The surface this antibody covers is a mostly hydrophobic patch, where a leucine-rich helix face meets a loop carrying a tryptophan, a phenylalanine and, farther along, two aspartates. It belongs to a bacterial resolvase/invertase-type recombinase catalytic domain-containing protein. All structures and binding outcomes here are computed predictions, with no experiment behind them.

Target: MNIGYARVSTSGQDLELQRQLLTQSGCARIFEEKISGAKMERPELMRLLDHLRPGDVVVVSRLDRLARSTIDLLSIAEQLNRLGAGLQSLSEPWLSFSEDDRTI

Starting antibody Fv: VH: QVQLQESGPGLVAPSQSLSITCTVSGFSLTRYNVNWVRQPPGKGLEWLGMILYNGELYYNSALKSRLSISKDNSKSQVFLKMNSLHTDDTARYYCARLKFLAFDYWGQGTTVTVSS VL: DIVLTQSPASLSASVGETVTITCRASGNVRALLAWYQQKQGKSPQLLVYYADILADGVPSRFSGSGSGTQYSLKINSLQPDDFGSYYCQHLAESPLTFGGGTKLEIK

H: and L: mark the antibody's heavy and light chains, and residues without a prefix are the target's. Numbering is sequential along each chain. Each candidate is built on and compared with the parent, the best design so far.

Q: How does H:F100L + L:Y50Q + L:L91I change affinity for the target?

A: It is predicted to lower it sharply, so the parent stays. In the parent, H:Phe100 in CDR-H3 rests against Leu73, Leu87 and Phe97, L:Tyr50 hydrogen-bonds to the Ala67 backbone, and L:Leu91 touches Leu95. Losing two aromatic rings may strip away too much packing, but the candidate cannot be placed reliably on the target, so its contacts are unknown.

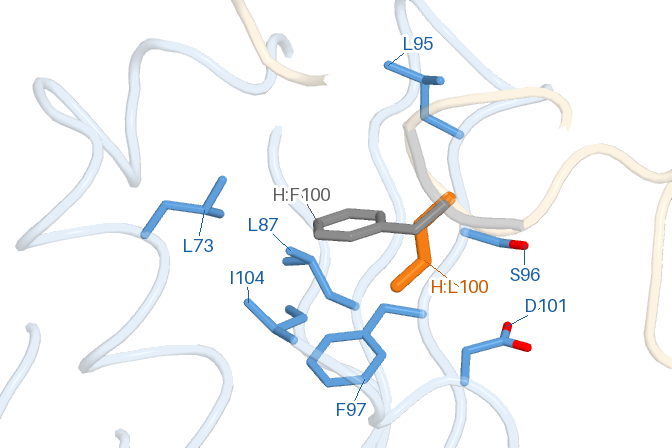
H:F100L overlaid on the parent's pose near Leu73, Leu87 and Phe97, with the old side chain gray, the new one orange and target residues blue. Each close-up shows one of several predicted models, with close polar atoms joined by dashes; a bond that most other predictions lack is treated as absent in the text.

Q: Suppose L:L32M goes in. What happens to binding?

A: Predicted binding decreases, and the change is dropped. Methionine at this CDR-L1 position keeps leucine's contacts with Glu92 and Leu95 and also reaches Leu63, so the contacts do not explain the loss.

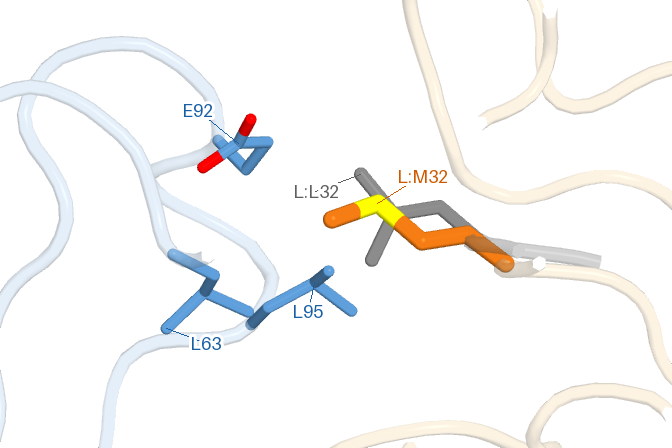
L:L32M beside Leu63, Glu92 and Leu95.

Q: Is H:Y32F + H:K99S + L:I53F + L:L91F likely to hurt the interaction?

A: No, the modelled interaction stays about the same, and the parent is retained. H:Phe32 lacks tyrosine's hydroxyl and loses the hydrogen bonds to Asp100 and Asp101, while H:Ser99 trades packing for an extra bond to the Thr103 backbone. L:Phe53 adds a contact with Ile71, and L:Phe91 does what leucine did. The gains and losses may cancel.

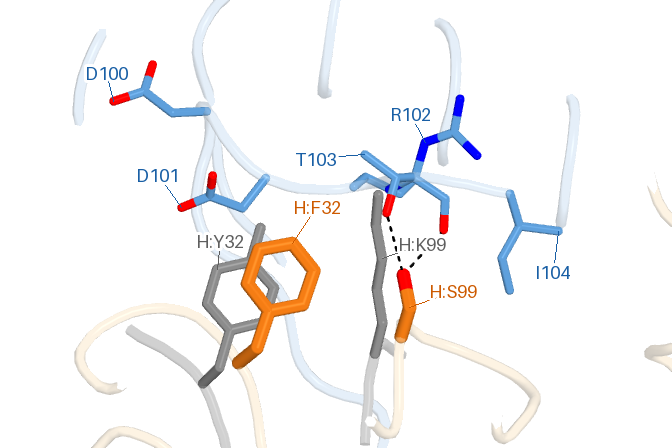
H:K99S and H:Y32F beside Asp100, Asp101 and Thr103.

Q: If only improved binding counts, does H:N33H + H:Y53R + L:Y50S qualify?

A: It qualifies: predicted binding goes up, and this becomes the parent. H:His33 exchanges a hydrogen bond to the Trp94 backbone for packing on that residue and a bond to Ser96. H:Arg53 lies against Ser98, where tyrosine only grazed Gln88. The small L:Ser50 keeps Thr70 but gives up Ala67 and Leu73. Nearby packing shifts too, with H:Phe100 reaching Ala77 and L:Tyr49 reaching Leu74. No single change can take the credit.

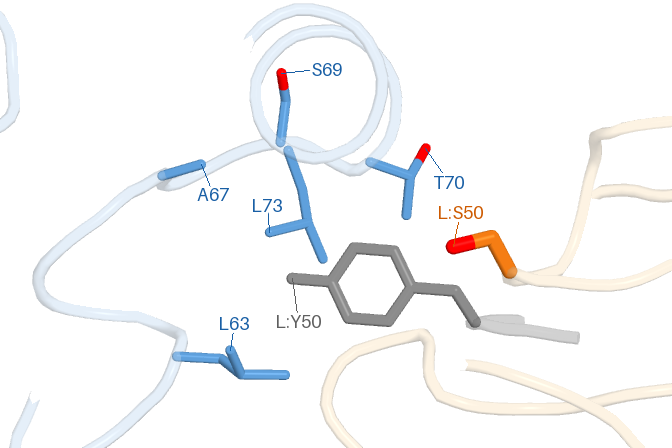
L:Y50S beside Ala67, Thr70 and Leu73.

Q: What does H:F100L do to affinity on its own?

A: It is predicted to lower it, so phenylalanine stays. The ring spans Leu73, Ala77, Leu87, Leu95, Ser96 and Phe97, whereas leucine only skims the surface. L:Tyr49 and L:Ile53 also lose Leu74. Being hydrophobic is apparently not enough here, and the ring's size and shape probably matter.

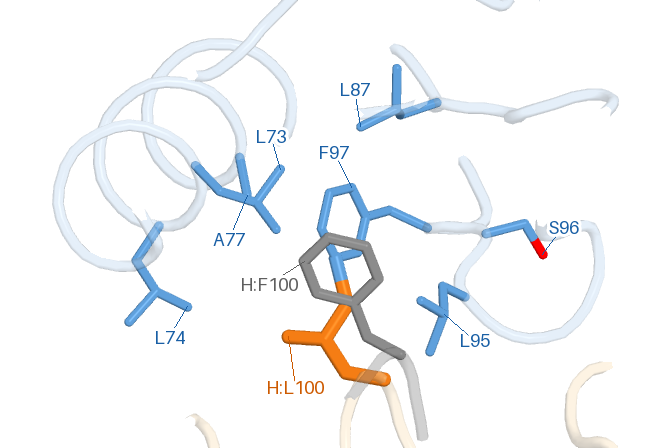
H:F100L among Leu73, Ala77, Leu87, Leu95 and Phe97.

Q: What happens to binding with H:Y32K?

A: Computed binding increases, making this the new parent. Tyrosine at this CDR-H1 position hydrogen-bonds to Asp101 and Thr103. Lysine forms a salt bridge with Asp101 and bonds to both the side chain and backbone of Thr103, while its neighbors H:Arg31 and H:His33 gain hydrogen bonds to the target's backbone. A positive charge beside the aspartate is the likely benefit.

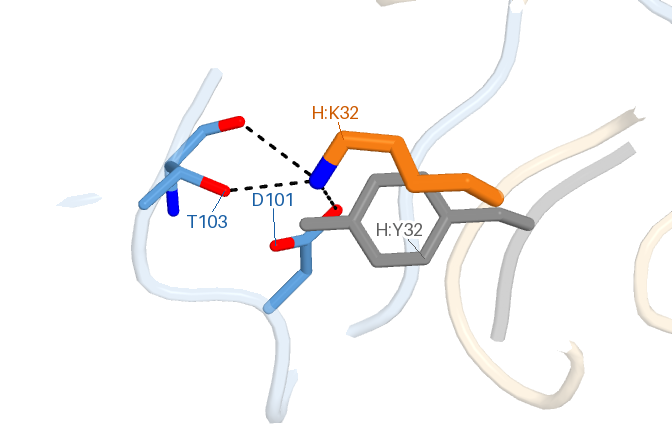
H:Y32K beside Asp101 and Thr103.

Q: Would H:R31K hurt the interaction?

A: No, it is expected to stay about the same, and the parent stands. Lysine still lies against Asp100 and Asp101 but loses arginine's salt bridge and backbone hydrogen bond to Asp100. Those bonds seem to contribute little.

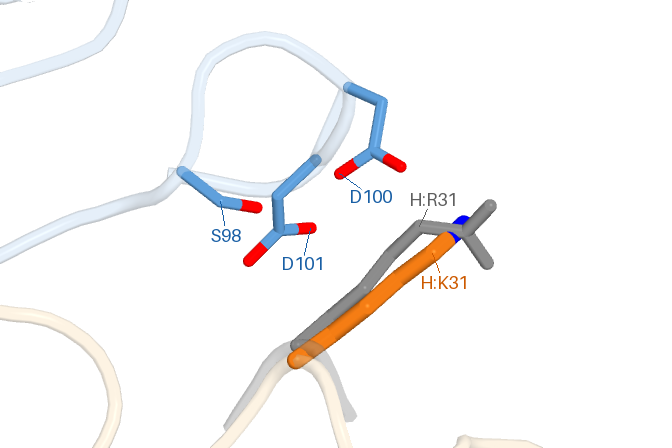
H:R31K beside Ser98, Asp100 and Asp101.

Q: Does H:K99E + L:L32H + L:L91F qualify as an improvement?

A: It doesn't; predicted binding goes down, and the candidate is set aside. All three positions keep their contacts, and L:His32 adds Leu63, but H:Arg31, H:Lys32 and H:His33 each lose a hydrogen bond. Glutamate may be unwelcome near the acidic loop, or polar histidine may suit Leu95 poorly, though these effects cannot be separated.

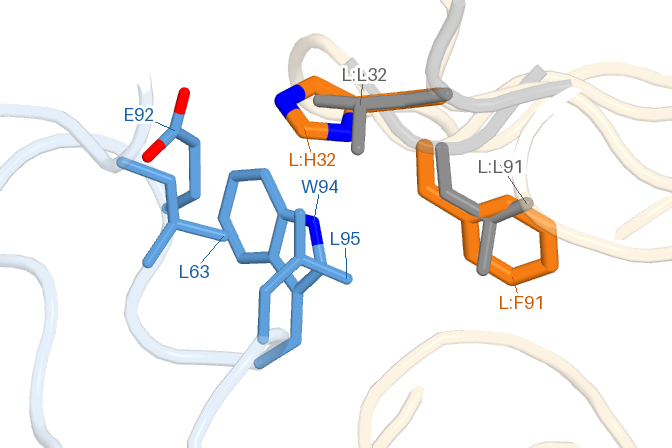
L:L91F and L:L32H beside Leu63, Trp94 and Leu95.

Q: How does H:R53S change affinity?

A: It leaves predicted affinity about where it was, so arginine remains. Serine loses the Ser98 contact and finds no lasting replacement, which suggests that this CDR-H2 contact carries little weight.

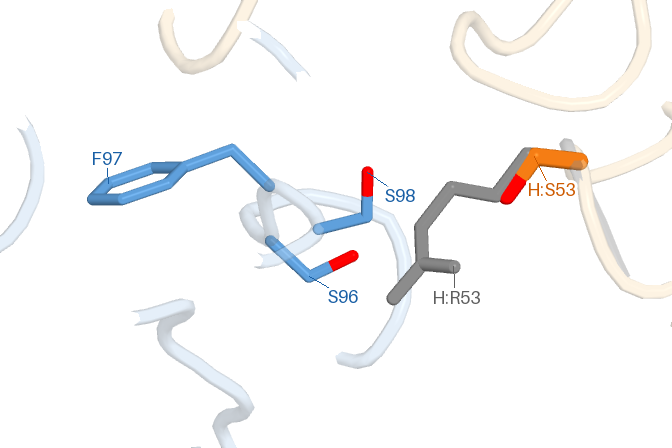
H:R53S near Ser96, Phe97 and Ser98.

Q: Suppose H:L98M + H:K99Q + L:R30W + L:S50Q goes in. What happens to binding?

A: Predicted binding falls steeply, and none of the changes is kept. In the parent, H:Leu98 touches Trp94, H:Lys99 touches Ile104, L:Arg30 pairs with Glu92 and L:Ser50 meets Thr70. Tryptophan cannot make arginine's salt bridge, but without a trustworthy model of the complex the cause stays open.

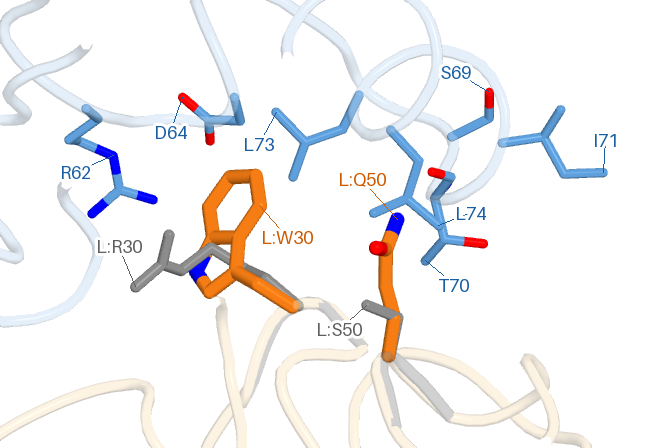
L:R30W and L:S50Q overlaid on the parent's pose near Arg62, Asp64 and Thr70.

Q: Is H:R53L likely to weaken the interaction?

A: No, the computed interaction is about the same, and the parent stays. Leucine only brushes Ser98, where arginine rests against it. With charged, small polar and hydrophobic residues faring alike, the position looks permissive.

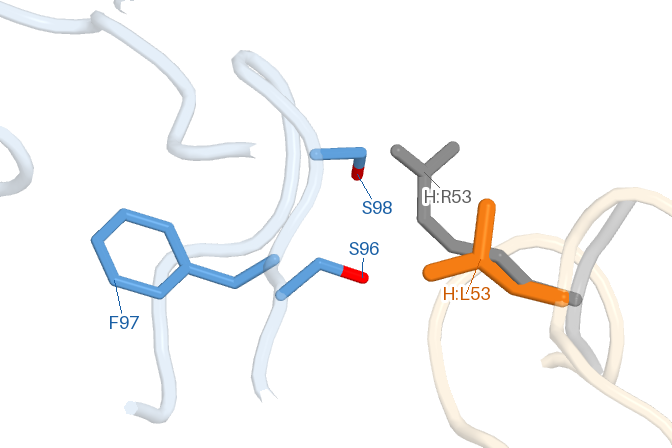
H:R53L near Ser96, Phe97 and Ser98.

Q: On a budget that covers only improvements, does H:R31I + H:K32Y + L:S94M make the cut?

A: It doesn't; predicted binding is flat, so the parent is unchanged. H:Ile31 and H:Tyr32 still touch the aspartates but give up both salt bridges, and L:Met94 contacts Trp94 as serine did. Since lysine beat tyrosine when tested alone, the other two changes may be offsetting its loss.

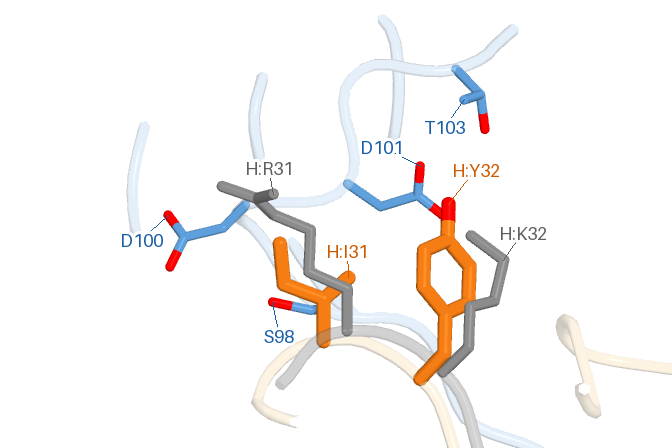
H:R31I and H:K32Y beside Asp100, Asp101 and Thr103.

Q: How does H:H33Y + H:R53L + L:L32V + L:L91F affect affinity?

A: Predicted affinity drops a long way, and the candidate is discarded. No dependable binding geometry emerges. In the parent, H:His33 bonds to Trp94 and Ser96, and both light-chain leucines touch Leu95. H:R53L was tolerated alone, so crowding by tyrosine or a poorer fit around Leu95 is the more plausible cause.

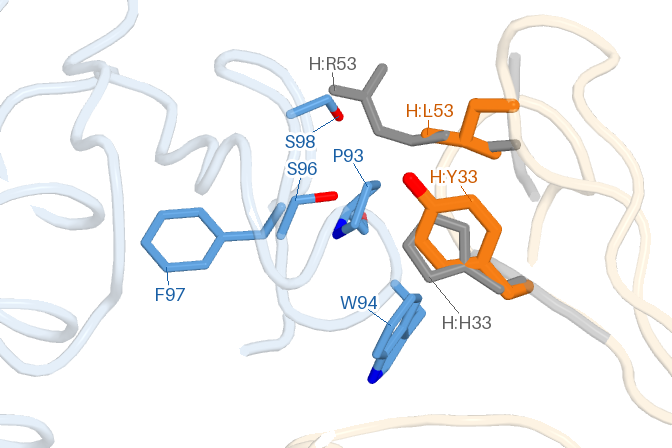
H:H33Y and H:R53L overlaid on the parent's pose near Trp94, Ser96 and Ser98.

Q: What happens to binding if H:F100M is introduced?

A: Modelled binding decreases, and phenylalanine is kept. Methionine holds on to Phe97 and finds Arg102, but loses Leu73, Ala77, Leu87 and Leu95. Like leucine, it seems unable to cover the patch as a broad ring does.

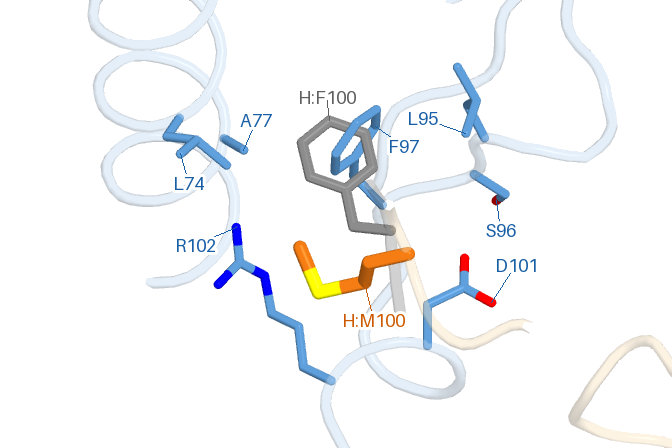
H:F100M near Ala77, Leu95, Phe97 and Arg102.

Q: Would H:R31I + H:H33N + L:I53T + L:S94M hurt the interaction?

A: No, it is predicted to help, and the candidate becomes the parent. H:Ile31 keeps its packing on both aspartates without arginine's bonds. H:Asn33, the starting residue, retains only the bond to the Trp94 backbone. L:Thr53 and L:Met94 keep their predecessors' partners, Leu74 and Trp94 respectively. Elsewhere, H:Phe100 gains Leu74, the L:Ser50 backbone bonds to Thr70, and H:Tyr58 leaves Trp94. Methionine may offer the tryptophan more nonpolar surface, but no change is isolated.

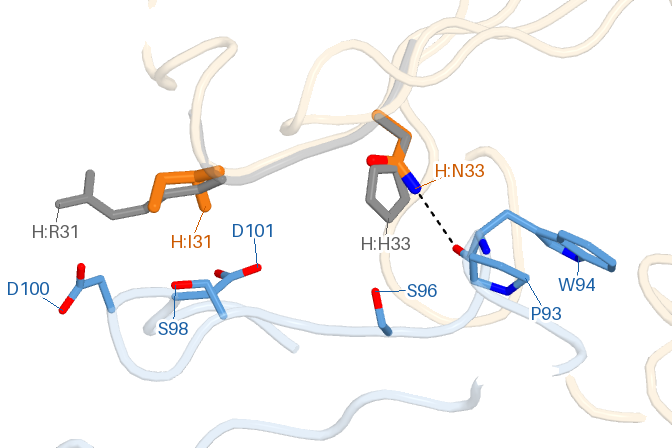
H:R31I and H:H33N beside Trp94, Ser96, Asp100 and Asp101.

This last candidate is the best overall, with far better predicted binding than the start. Its net changes are H:R31I + H:Y32K + H:Y53R + L:Y50S + L:I53T + L:S94M.

Final design: VH: QVQLQESGPGLVAPSQSLSITCTVSGFSLTIKNVNWVRQPPGKGLEWLGMILRNGELYYNSALKSRLSISKDNSKSQVFLKMNSLHTDDTARYYCARLKFLAFDYWGQGTTVTVSS VL: DIVLTQSPASLSASVGETVTITCRASGNVRALLAWYQQKQGKSPQLLVYSADTLADGVPSRFSGSGSGTQYSLKINSLQPDDFGSYYCQHLAEMPLTFGGGTKLEIK

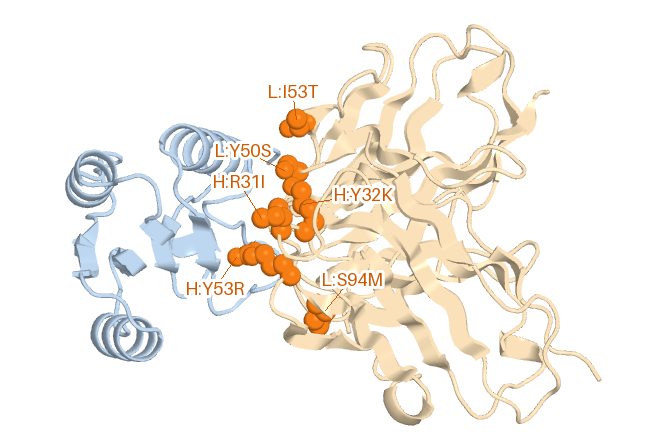
The final complex, with the target pale blue, the antibody pale orange and side chains that differ from the start as orange spheres.

The predictions favor a hydrophobic center with charge pairing at its edges. H:Phe100 supplies an aromatic ring spanning Leu73, Leu74, Ala77, Leu87, Leu95 and Phe97. The nonpolar H:Met50, H:Leu52, H:Leu98, L:Met94 and L:Leu96 surround Trp94, while H:Asn33 and the L:Leu91 backbone hydrogen-bond to it. Leucines at H:101, L:32 and L:91 cover Leu95. At the edges, L:Arg30 pairs with Glu92, and H:Lys32, the one gain traced to a single change, pairs with Asp101. Positions H:31 and H:53 appear to accept varied side chains.

The predictions argue against leucine or methionine at H:100 and methionine at L:32. Glutamine at L:50, tyrosine at H:33, glutamate at H:99 and tryptophan at L:30 also call for caution, though each fared poorly only alongside other changes.